The target is the CCA tRNA nucleotidyltransferase of Erysipelothrix sp.

Target sequence: MSLLLSYLTSIEEETYLVGGAVRNYLLGLEYQDIDIVTKMKPQQVIDSFKDLEIDTKGVTFGNVKIYFDERWISITTFRKDFYKHHNRYPYKVEFVDTLEEDLMRRDFRVNTICYHQNRGIVDLLDGQKDLDCMLLTTVQDSVQSVQEDPLRMFRALRFCCQYNFDLSHELLVAIRNHHKLIQTISLNLTNEEKRLMKQGKYFSEKRKQYPNLFKIIYI

Starting nanobody, numbered sequentially along its chain: QVQLQESGGGLVAAGGSLRLSCAASGNKFNRYMFGWYRQAPGKERELVASIPLFDSTNYADSVKGRFTISRDNAKNTVYLAMASLKPEDTAVYYCAAADVYDVGSSSYSEEEYDYWGQGTQVTVSS

Predicted structure:
């Protein structure tokens, strides 16, 4: 991992480890998925790894996956997403120049804490504060966030069940008031989130803490 | 804020082994980078080993291949396994910690460590 991040950073300084790996590391938990975000454009990423197996299926969304050290590693170009009609998939992405712009598209502030090979922890959106309080807060306004991707309502409860987060008041209210948007999500996606919730260490506790939300979301 | 307490030092014959432990008390153990330093009589304190973010270990040249630093997040403990000990390893060994949010780099110098243990004596007889 450090060799890969060092290599990419030597090509493009604006390259960061992001998401669940950083969050879980700071929580003292195991992590499996490696997500790198970079200013490099997708073709530059592809050109940097011509001797490796590369998956370009997500290239139109800025994503390139490489097979390195016996795993697939996701490398995503800084981007901004545009949504229509509560569709969880953006109809358009634009590549952007700064990490902060890329972080604004993400779900929860605790998932925006980054690691840089030379700068250490980079926490532009103050996800540290939320992590210290075990609080789950959306990056954008919570109503906007769940309208952009209604699966985030399930993900919020899943994170509570897996990691013992509490929902911010704003997020709790947004889920309560907009729960009918779950009807726009495929059963495959919602069933997977429910499966992960039930496997969570804190499932029984969180079901008691948020009985009305589980009644309308989990069923 | 973290408090550090070393243990496991003592007298050992040359070629022997010791394992030092550094118990950390306080909140948020996972947010600290840790290192082991040592100070021999009449010498300046020097880095022995460090374990920064994401478990990238770093060692002084004089101990590479003989010493291993590790951490156990479940026990809030940092270890220094020392093998093939030499008389020149005789020193007081200190555990040190730095909050990852208080340092501006992924590598760290002695000045960035704000928290130190009392030290434990290791003496290697010839």
């Amino acid at each position: 991992m450090s060799l890969l991040l060092s290599y990419l950073t030597s090509i493009e300084e604006e390259t960061y480890l992001v998401g669940g790996a950083v969050r879980n590391y700071l929580l003292g938990l195991e992590y499996q998925d490696i997500d790198i975000v970079t200013k490099m454009k997708p073709q530059q990423v592809i050109d940097s790894f011509k001797d490796l197996e590369i998956d370009t299926k997500g290239v139109t969304f800025g994503n390139v996956k490489i097979y390195f050290d016996e795993r697939w590693i996701s490398i995503t170009t800084f981007r901004k997403d545009f949504y229509k009609h509560h569709n969880r998939y953006p109809y358009k992405v634009e590549f952007v120049d700064t990490l902060e712009e890329d972080l604004m598209r993400r779900d929860f502030r605790v998932n925006t804490i980054c690691y840089h090979q030379n700068r250490g922890i980079v926490d532009l959106l103050d996800g540290q504060k939320d992590l210290d309080c075990m609080l789950l807060t959306t990056v954008q306004d919570s109503v906007q966030s769940v309208q952009e991707d209604p699966l985030r309502m399930f993900r919020a409860l899943r994170f509570c069940c897996q990691y013992n987060f509490d929902l911010s008041h704003e997020l709790l209210v947004a889920i309560r008031n907009h729960h009918k948007l779950i009807q726009t999500i495929s059963l495959n996606l919602t069933n997977e989130e429910k499966r992960l919730m039930k496997q969570g260490k804190y499932f029984s506790e969180k079901r008691k803490q948020y009985p009305n939300l589980f009644k309308i979301i989990y069923i | 804020q973290v408090q550090l307490q070393e243990s496991g030092g003592g007298l050992v014959a040359a070629g022997g082994s010791l394992r030092l432990s550094c118990a950390a008390s306080g909140n948020k153990f996972n947010r600290y980078m840790f290192g082991w330093y040592r100070q021999a009589p009449g010498k300046e304190r020097e880095l022995v080993a460090s374990i920064p973010l994401f478990d990238s270990t770093n060692y002084a040249d004089s101990v590479k291949g003989r010493f291993t630093i590790s951490r156990d997040n479940a026990k809030n403990t940092v270890y220094l396994a020392m093998a093939s000990l030499k008389p020149e390893d005789t020193a007081v060994y200190y555990c040190a910690a730095a909050d990852v949010y208080d340092v501006g780099s992924s590598s760290y110098s002695e000045e960035e460590y704000d928290y130190w243990g009392q030290g434990t004596q290791v003496t290697v007889s010839s």

All structures and changes in binding described here come from computation, not from measurement.

## Variant 1: S56N, Y101F, D114A

With S56N, Y101F and D114A, the nanobody is predicted to bind more tightly than the starting design. In CDR3, Tyr101 rests against target Ile121 and Gln128; Phe101 also reaches Leu26, Ile113 and Asp123, suggesting that this partly hydrophobic patch suits a ring without a hydroxyl. In CDR2, Asn56 hydrogen-bonds to target Ser2, while binder position 114 makes no lasting contact. All three swaps carry forward in the incumbent, the best design so far.

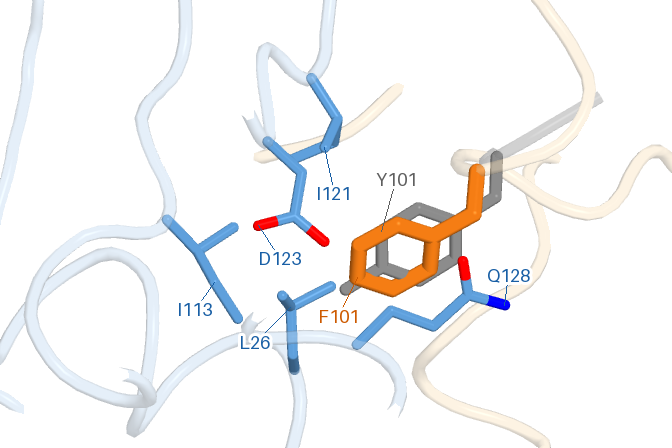
Y101F, with the old side chain gray, the new one orange, and target Leu26, Ile113, Ile121, Asp123 and Gln128 blue. In every panel, a dashed line is a polar contact in that particular model; the text goes by what most predictions agree on, which may be fewer bonds.

## Variant 2: K28N, M33V, S106R

The modelled interaction gets weaker with K28N, M33V and S106R. Replacing Lys28 in CDR1 removes a salt bridge to target Asp132. Binder Arg106 stays against target Asn118 but lacks serine's hydrogen bond to the Gln117 backbone, and binder Ser105 loses its backbone bond to target Arg119. Binder position 33 has no steady contact either way.

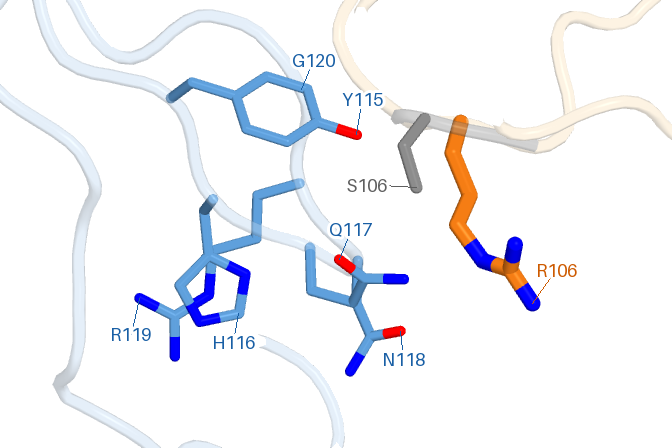
S106R beside target Gln117, Asn118 and Arg119.

## Variant 3: F54M, F101R, G104Q

F54M, F101R and G104Q make predicted binding far weaker, and the nanobody cannot be placed reliably. The incumbent's Phe54, in CDR2, nestles among target Met1, Leu17, Val22, Tyr25, Tyr31 and Tyr115. Removing both phenylalanine rings, one in favor of a charge, probably costs much of the hydrophobic packing.

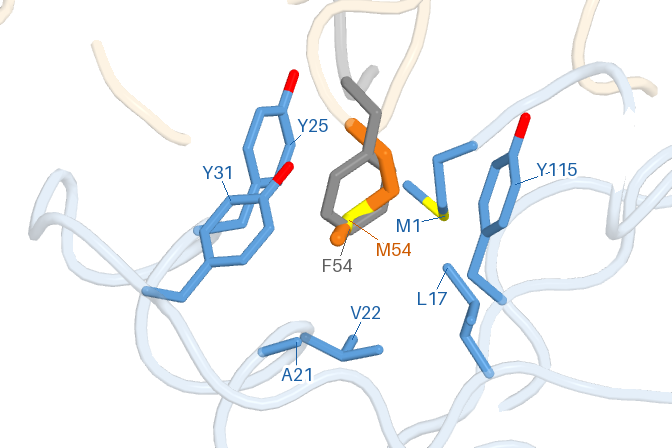
F54M among target Leu17, Val22, Tyr25, Tyr31 and Tyr115.

## Variant 4: R31G, F101L

A variant carrying R31G and F101L is predicted to bind much more weakly. Its placement is uncertain, so only the old contacts offer clues. Glycine cannot replace the salt bridge from CDR1's Arg31 to target Asp132, and leucine may fill the space of binder Phe101 poorly.

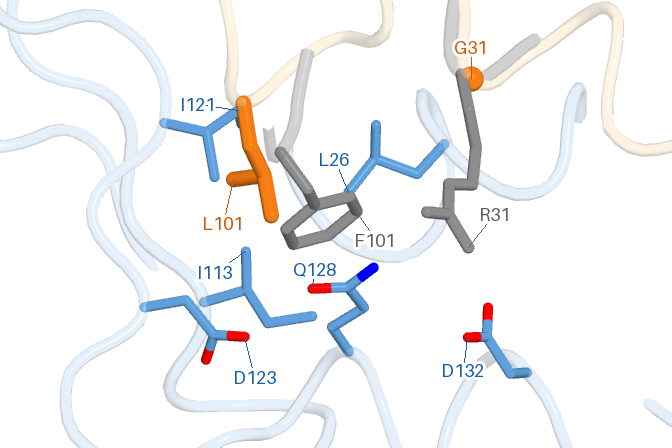
F101L and R31G laid onto the incumbent's pose, near target Leu26, Ile121, Gln128 and Asp132.

## Variant 5: R31Y, F54Y

Two tyrosine swaps, R31Y and F54Y, greatly weaken the modelled interaction and leave no dependable structure. Binder Tyr31 has no charge to pair with target Asp132, and the hydroxyl of binder Tyr54 may crowd a largely nonpolar pocket. Either could be responsible.

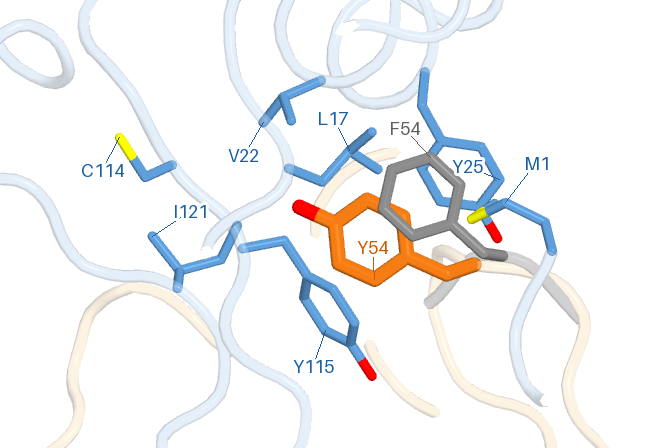
F54Y superimposed on the incumbent's pose, with target Leu17, Val22, Tyr25 and Tyr115.

## Variant 6: P52Q, S105G

After P52Q and S105G, the modelled interaction gets stronger. Binder Pro52 only grazes target Tyr25, whereas Gln52 hydrogen-bonds to target Tyr115, as binder Asn56 and the Leu53 backbone now do too. Binder Asn30 gains a bond to the target's Tyr25 backbone. These gains plausibly outweigh CDR3's lost bonds to the backbone of target Gln117 and Arg119. Both swaps are kept.

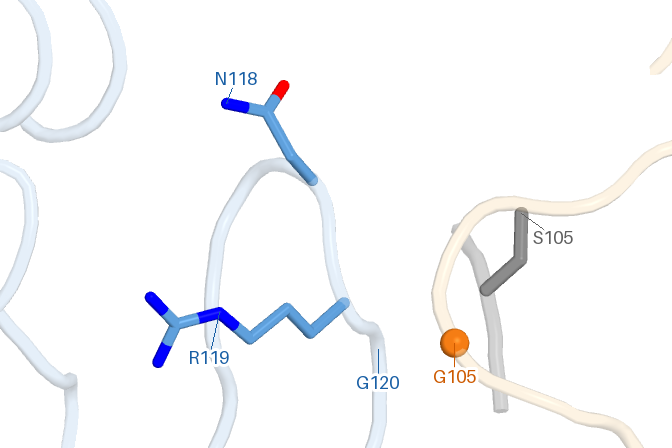
S105G next to target Asn118, Arg119 and Gly120.

## Variant 7: N56S, F101Y, S106G

N56S, F101Y and S106G yield a design predicted to bind far more weakly. Binder Ser56 lacks asparagine's hydrogen bonds to target Tyr115 and Gln117, and binder Gln52 and Leu53 also lose their bonds to Tyr115, suggesting an interdependent network. In CDR3, Tyr101 no longer reaches target Ile113 or Asp123, and Gly106 gives up the bonds to target Asn118.

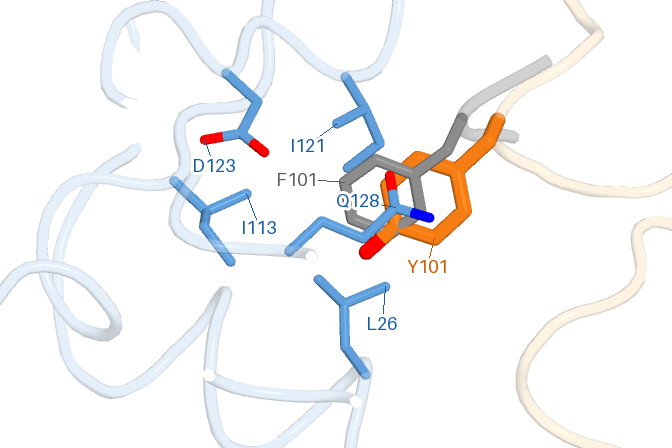
F101Y facing target Leu26, Ile113, Ile121, Asp123 and Gln128.

## Variant 8: N56D, F101V

Pairing N56D with F101V sharply weakens predicted binding, with no trustworthy arrangement of the complex. Unlike asparagine, aspartate has no side-chain donor for the backbone of target Gln117. Valine is probably too short to span the patch that binder Phe101 covers.

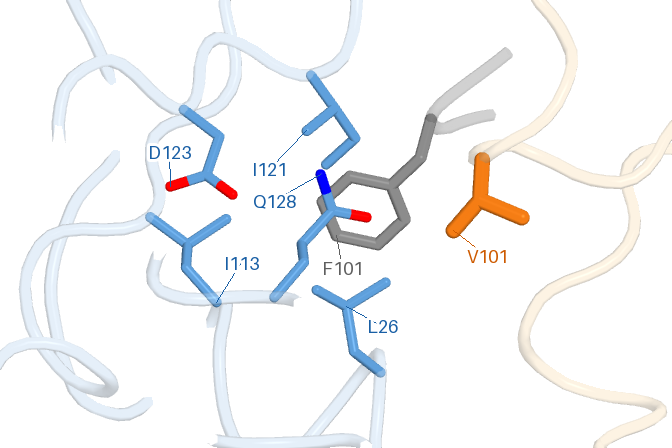
F101V near target Leu26, Ile113 and Ile121.

## Variant 9: F54N, D55E, F101L, G105N

The modelled interaction becomes much weaker with F54N, D55E, F101L and G105N, and the new contacts are uncertain. Binder Asp55 and Gly105 only brush the target in the incumbent, so losing both phenylalanines is the likelier cause, especially with polar asparagine facing a hydrophobic pocket.

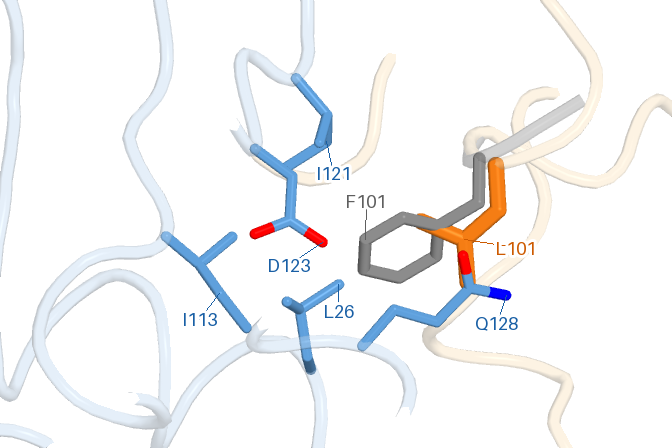
F101L overlaid on the incumbent's pose, with target Leu26, Ile113 and Ile121.

## Variant 10: N30M, F54Y, N56Y, F101Y

With N30M, F54Y, N56Y and F101Y, binding is predicted to be far weaker, and no reliable pose emerges. The binder loses the asparagines that hydrogen-bond to target Tyr25, Tyr115 and Gln117. Both phenylalanine rings also acquire hydroxyls, which can be costly to bury without a partner.

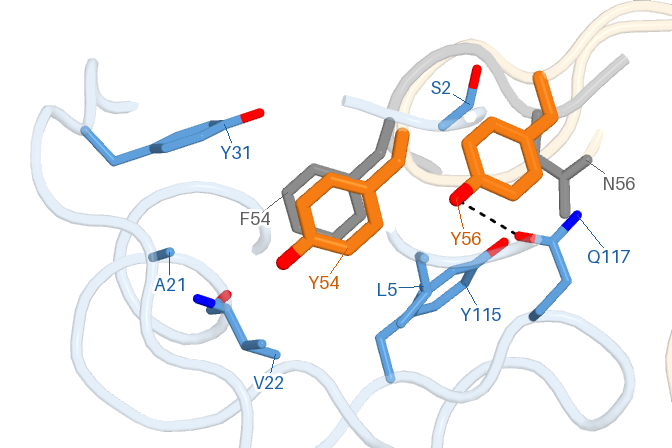
F54Y and N56Y among target Val22, Tyr31, Tyr115 and Gln117.

## Variant 11: N30T, F101W, G105N

N30T, F101W and G105N leave the modelled interaction much weaker. Binder Trp101 touches the same residues as phenylalanine, and CDR3 regains bonds to the backbone of target Gln117 and Arg119. However, binder Thr30 lacks the bond to target Tyr25, and CDR2 loses bonds to target Tyr115 and Gln117. The larger ring may nudge the other loops out of place, though its effect is not isolated.

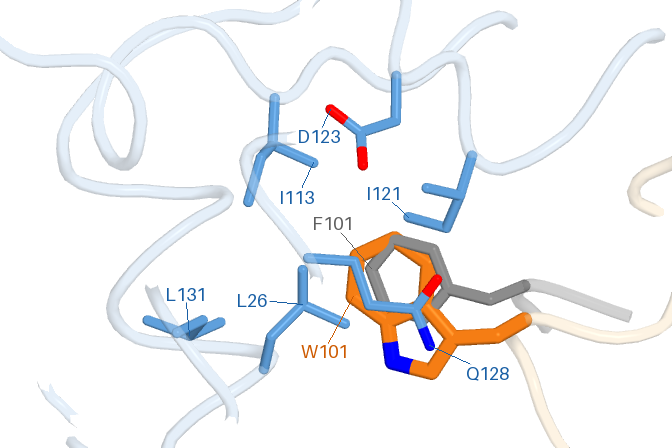
F101W against target Leu26, Ile113, Ile121, Asp123 and Gln128.

## Variant 12: F54L, F101M

Given F54L and F101M, the nanobody is predicted to bind far more weakly. Binder Leu54 keeps target Leu17, Tyr25 and Tyr115 but misses Met1, Ala21, Val22 and Tyr31. Binder Met101 retains only target Ile121 and Gln128, and hydrogen bonds from binder Asn30, Gln52 and Leu53 disappear. Hydrophobicity alone seems insufficient at one or both sites; ring size and shape probably matter.

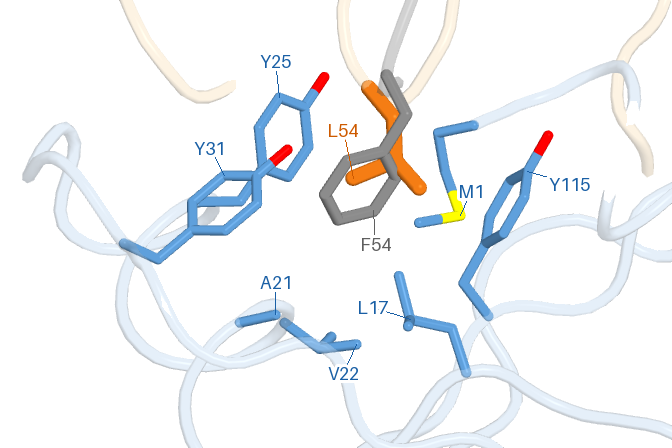
F54L amid target Leu17, Ala21, Val22, Tyr25, Tyr31 and Tyr115.

## Variant 13: K28G, L53P, D99N, S106R

The combination of K28G, L53P, D99N and S106R is predicted to bind more tightly. Binder Pro53 holds target Tyr25 and Tyr115, releases Ile121, and may stiffen CDR2. In CDR3, Arg106 hydrogen-bonds to target Asn118, Gly105 pairs with the backbone of target Arg119, and Asn99 skims target Gln128. The binder loses Lys28's salt bridge and Phe54's backbone bond to target Tyr25.

Variant 2 also removes Lys28 and introduces Arg106, with the opposite outcome, so the surrounding sequence appears to matter. All four swaps enter the incumbent.

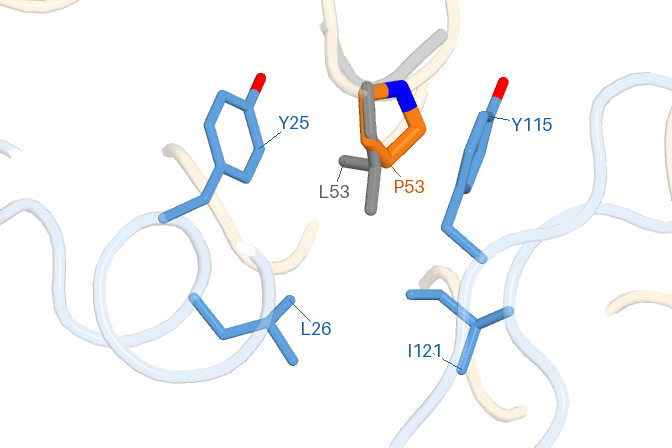
L53P beside target Tyr25, Leu26, Tyr115 and Ile121.

## Variant 14: R31G, F101I, G104L, R106K

Predicted binding falls steeply with R31G, F101I, G104L and R106K, and the binder's position is unresolved. As in variant 4, the arginine that pairs with target Asp132 vanishes and a branched side chain replaces binder Phe101. These shared losses are a plausible cause.

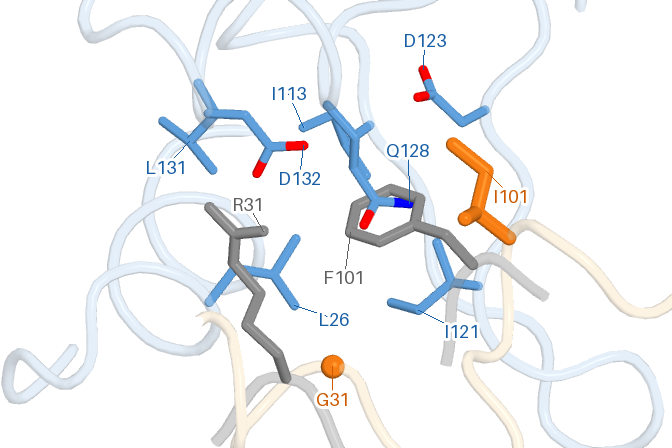
F101I and R31G with target Leu26, Ile121, Gln128 and Asp132.

## Variant 15: P53L, F54N, V100Y

P53L, F54N and V100Y make the modelled interaction far weaker, without a credible docked structure. Earlier incumbents accommodate Leu53, so suspicion falls on binder Asn54, small and polar for its pocket, or Tyr100, bulky where valine meets target Ile121.

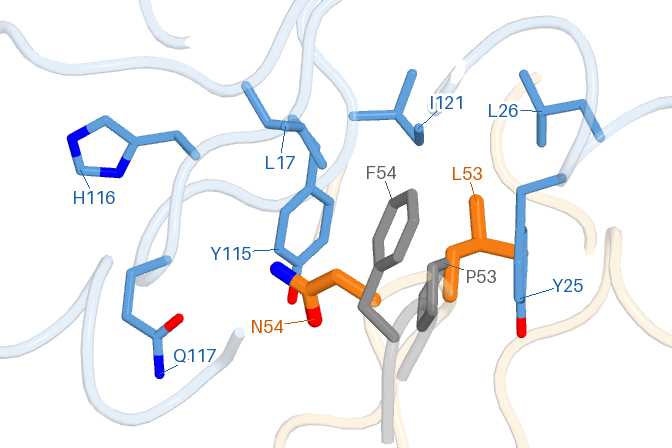
F54N and P53L placed on the incumbent's pose, near target Leu17, Tyr25, Tyr115 and Ile121.

## Variant 16: P53L, F54L, V100I, G105F

With P53L, F54L, V100I and G105F, the design is predicted to bind much more weakly. It also docks differently: binder Phe105 takes the pocket vacated by Phe54, CDR2 moves toward target Leu27, Leu29 and Leu131, and binder Ile100 meets target Leu26. The pocket seems to attract a phenyl ring even at the expense of the original arrangement.

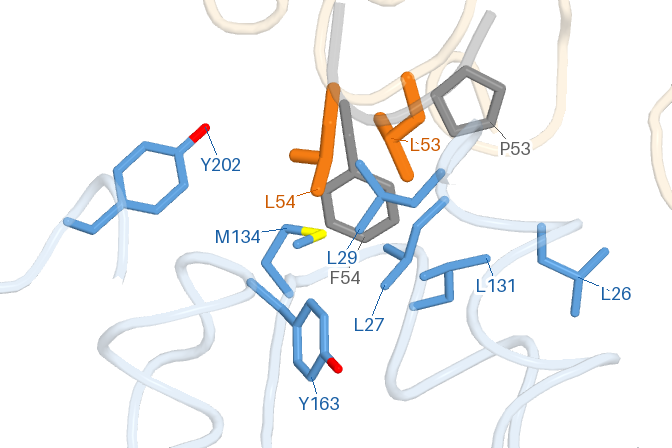
F54L and P53L, with the old binder laid onto the new pose, near target Leu27, Leu29, Leu131, Met134 and Tyr163.

## What the predictions favor

The best design overall is variant 13, predicted to bind far more tightly than the start. It carries K28G, P52Q, L53P, S56N, D99N, Y101F, S105G, S106R and D114A.

Final sequence: QVQLQESGGGLVAAGGSLRLSCAASGNGFNRYMFGWYRQAPGKERELVASIQPFDNTNYADSVKGRFTISRDNAKNTVYLAMASLKPEDTAVYYCAAANVFDVGGRSYSEEEYAYWGQGTQVTVSS

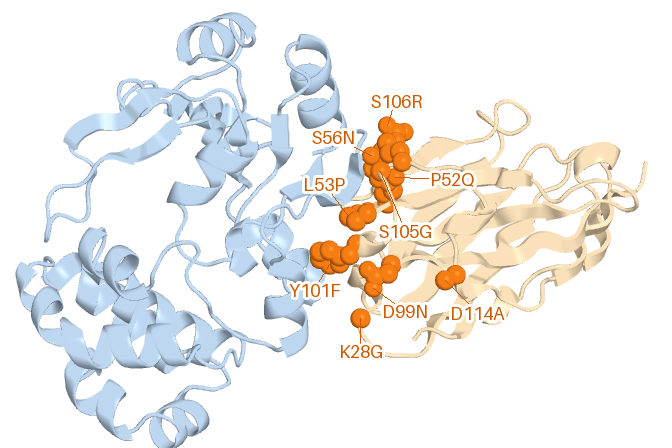
The final complex, with the target pale blue, the binder pale orange and side chains that differ from the start as orange spheres.

The predictions favor two phenylalanine anchors on the binder. Phe54 fits among target Leu17, Val22, Tyr25, Tyr31 and Tyr115, while Phe101 covers target Leu26, Ile113, Ile121, Asp123 and Gln128. Beside them, the binder's compact Pro53 and Val100 add nonpolar packing.

Around these anchors, the favored binder residues are mostly polar. Gln52 and Asn56 offer amides to target Tyr115, Asn30 bonds to the backbone of target Tyr25, and Arg31 supplies a positive charge for target Asp132. Binder positions 105 and 106 pair through their backbones with target Arg119 and Asn118. The salt bridge from binder Lys28 appears dispensable.

The predictions argue against aliphatic, polar or larger aromatic replacements for either anchor, and against giving up binder Arg31 or the CDR2 hydrogen bonds. Because every variant combines swaps, these preferences are inferred from recurring patterns.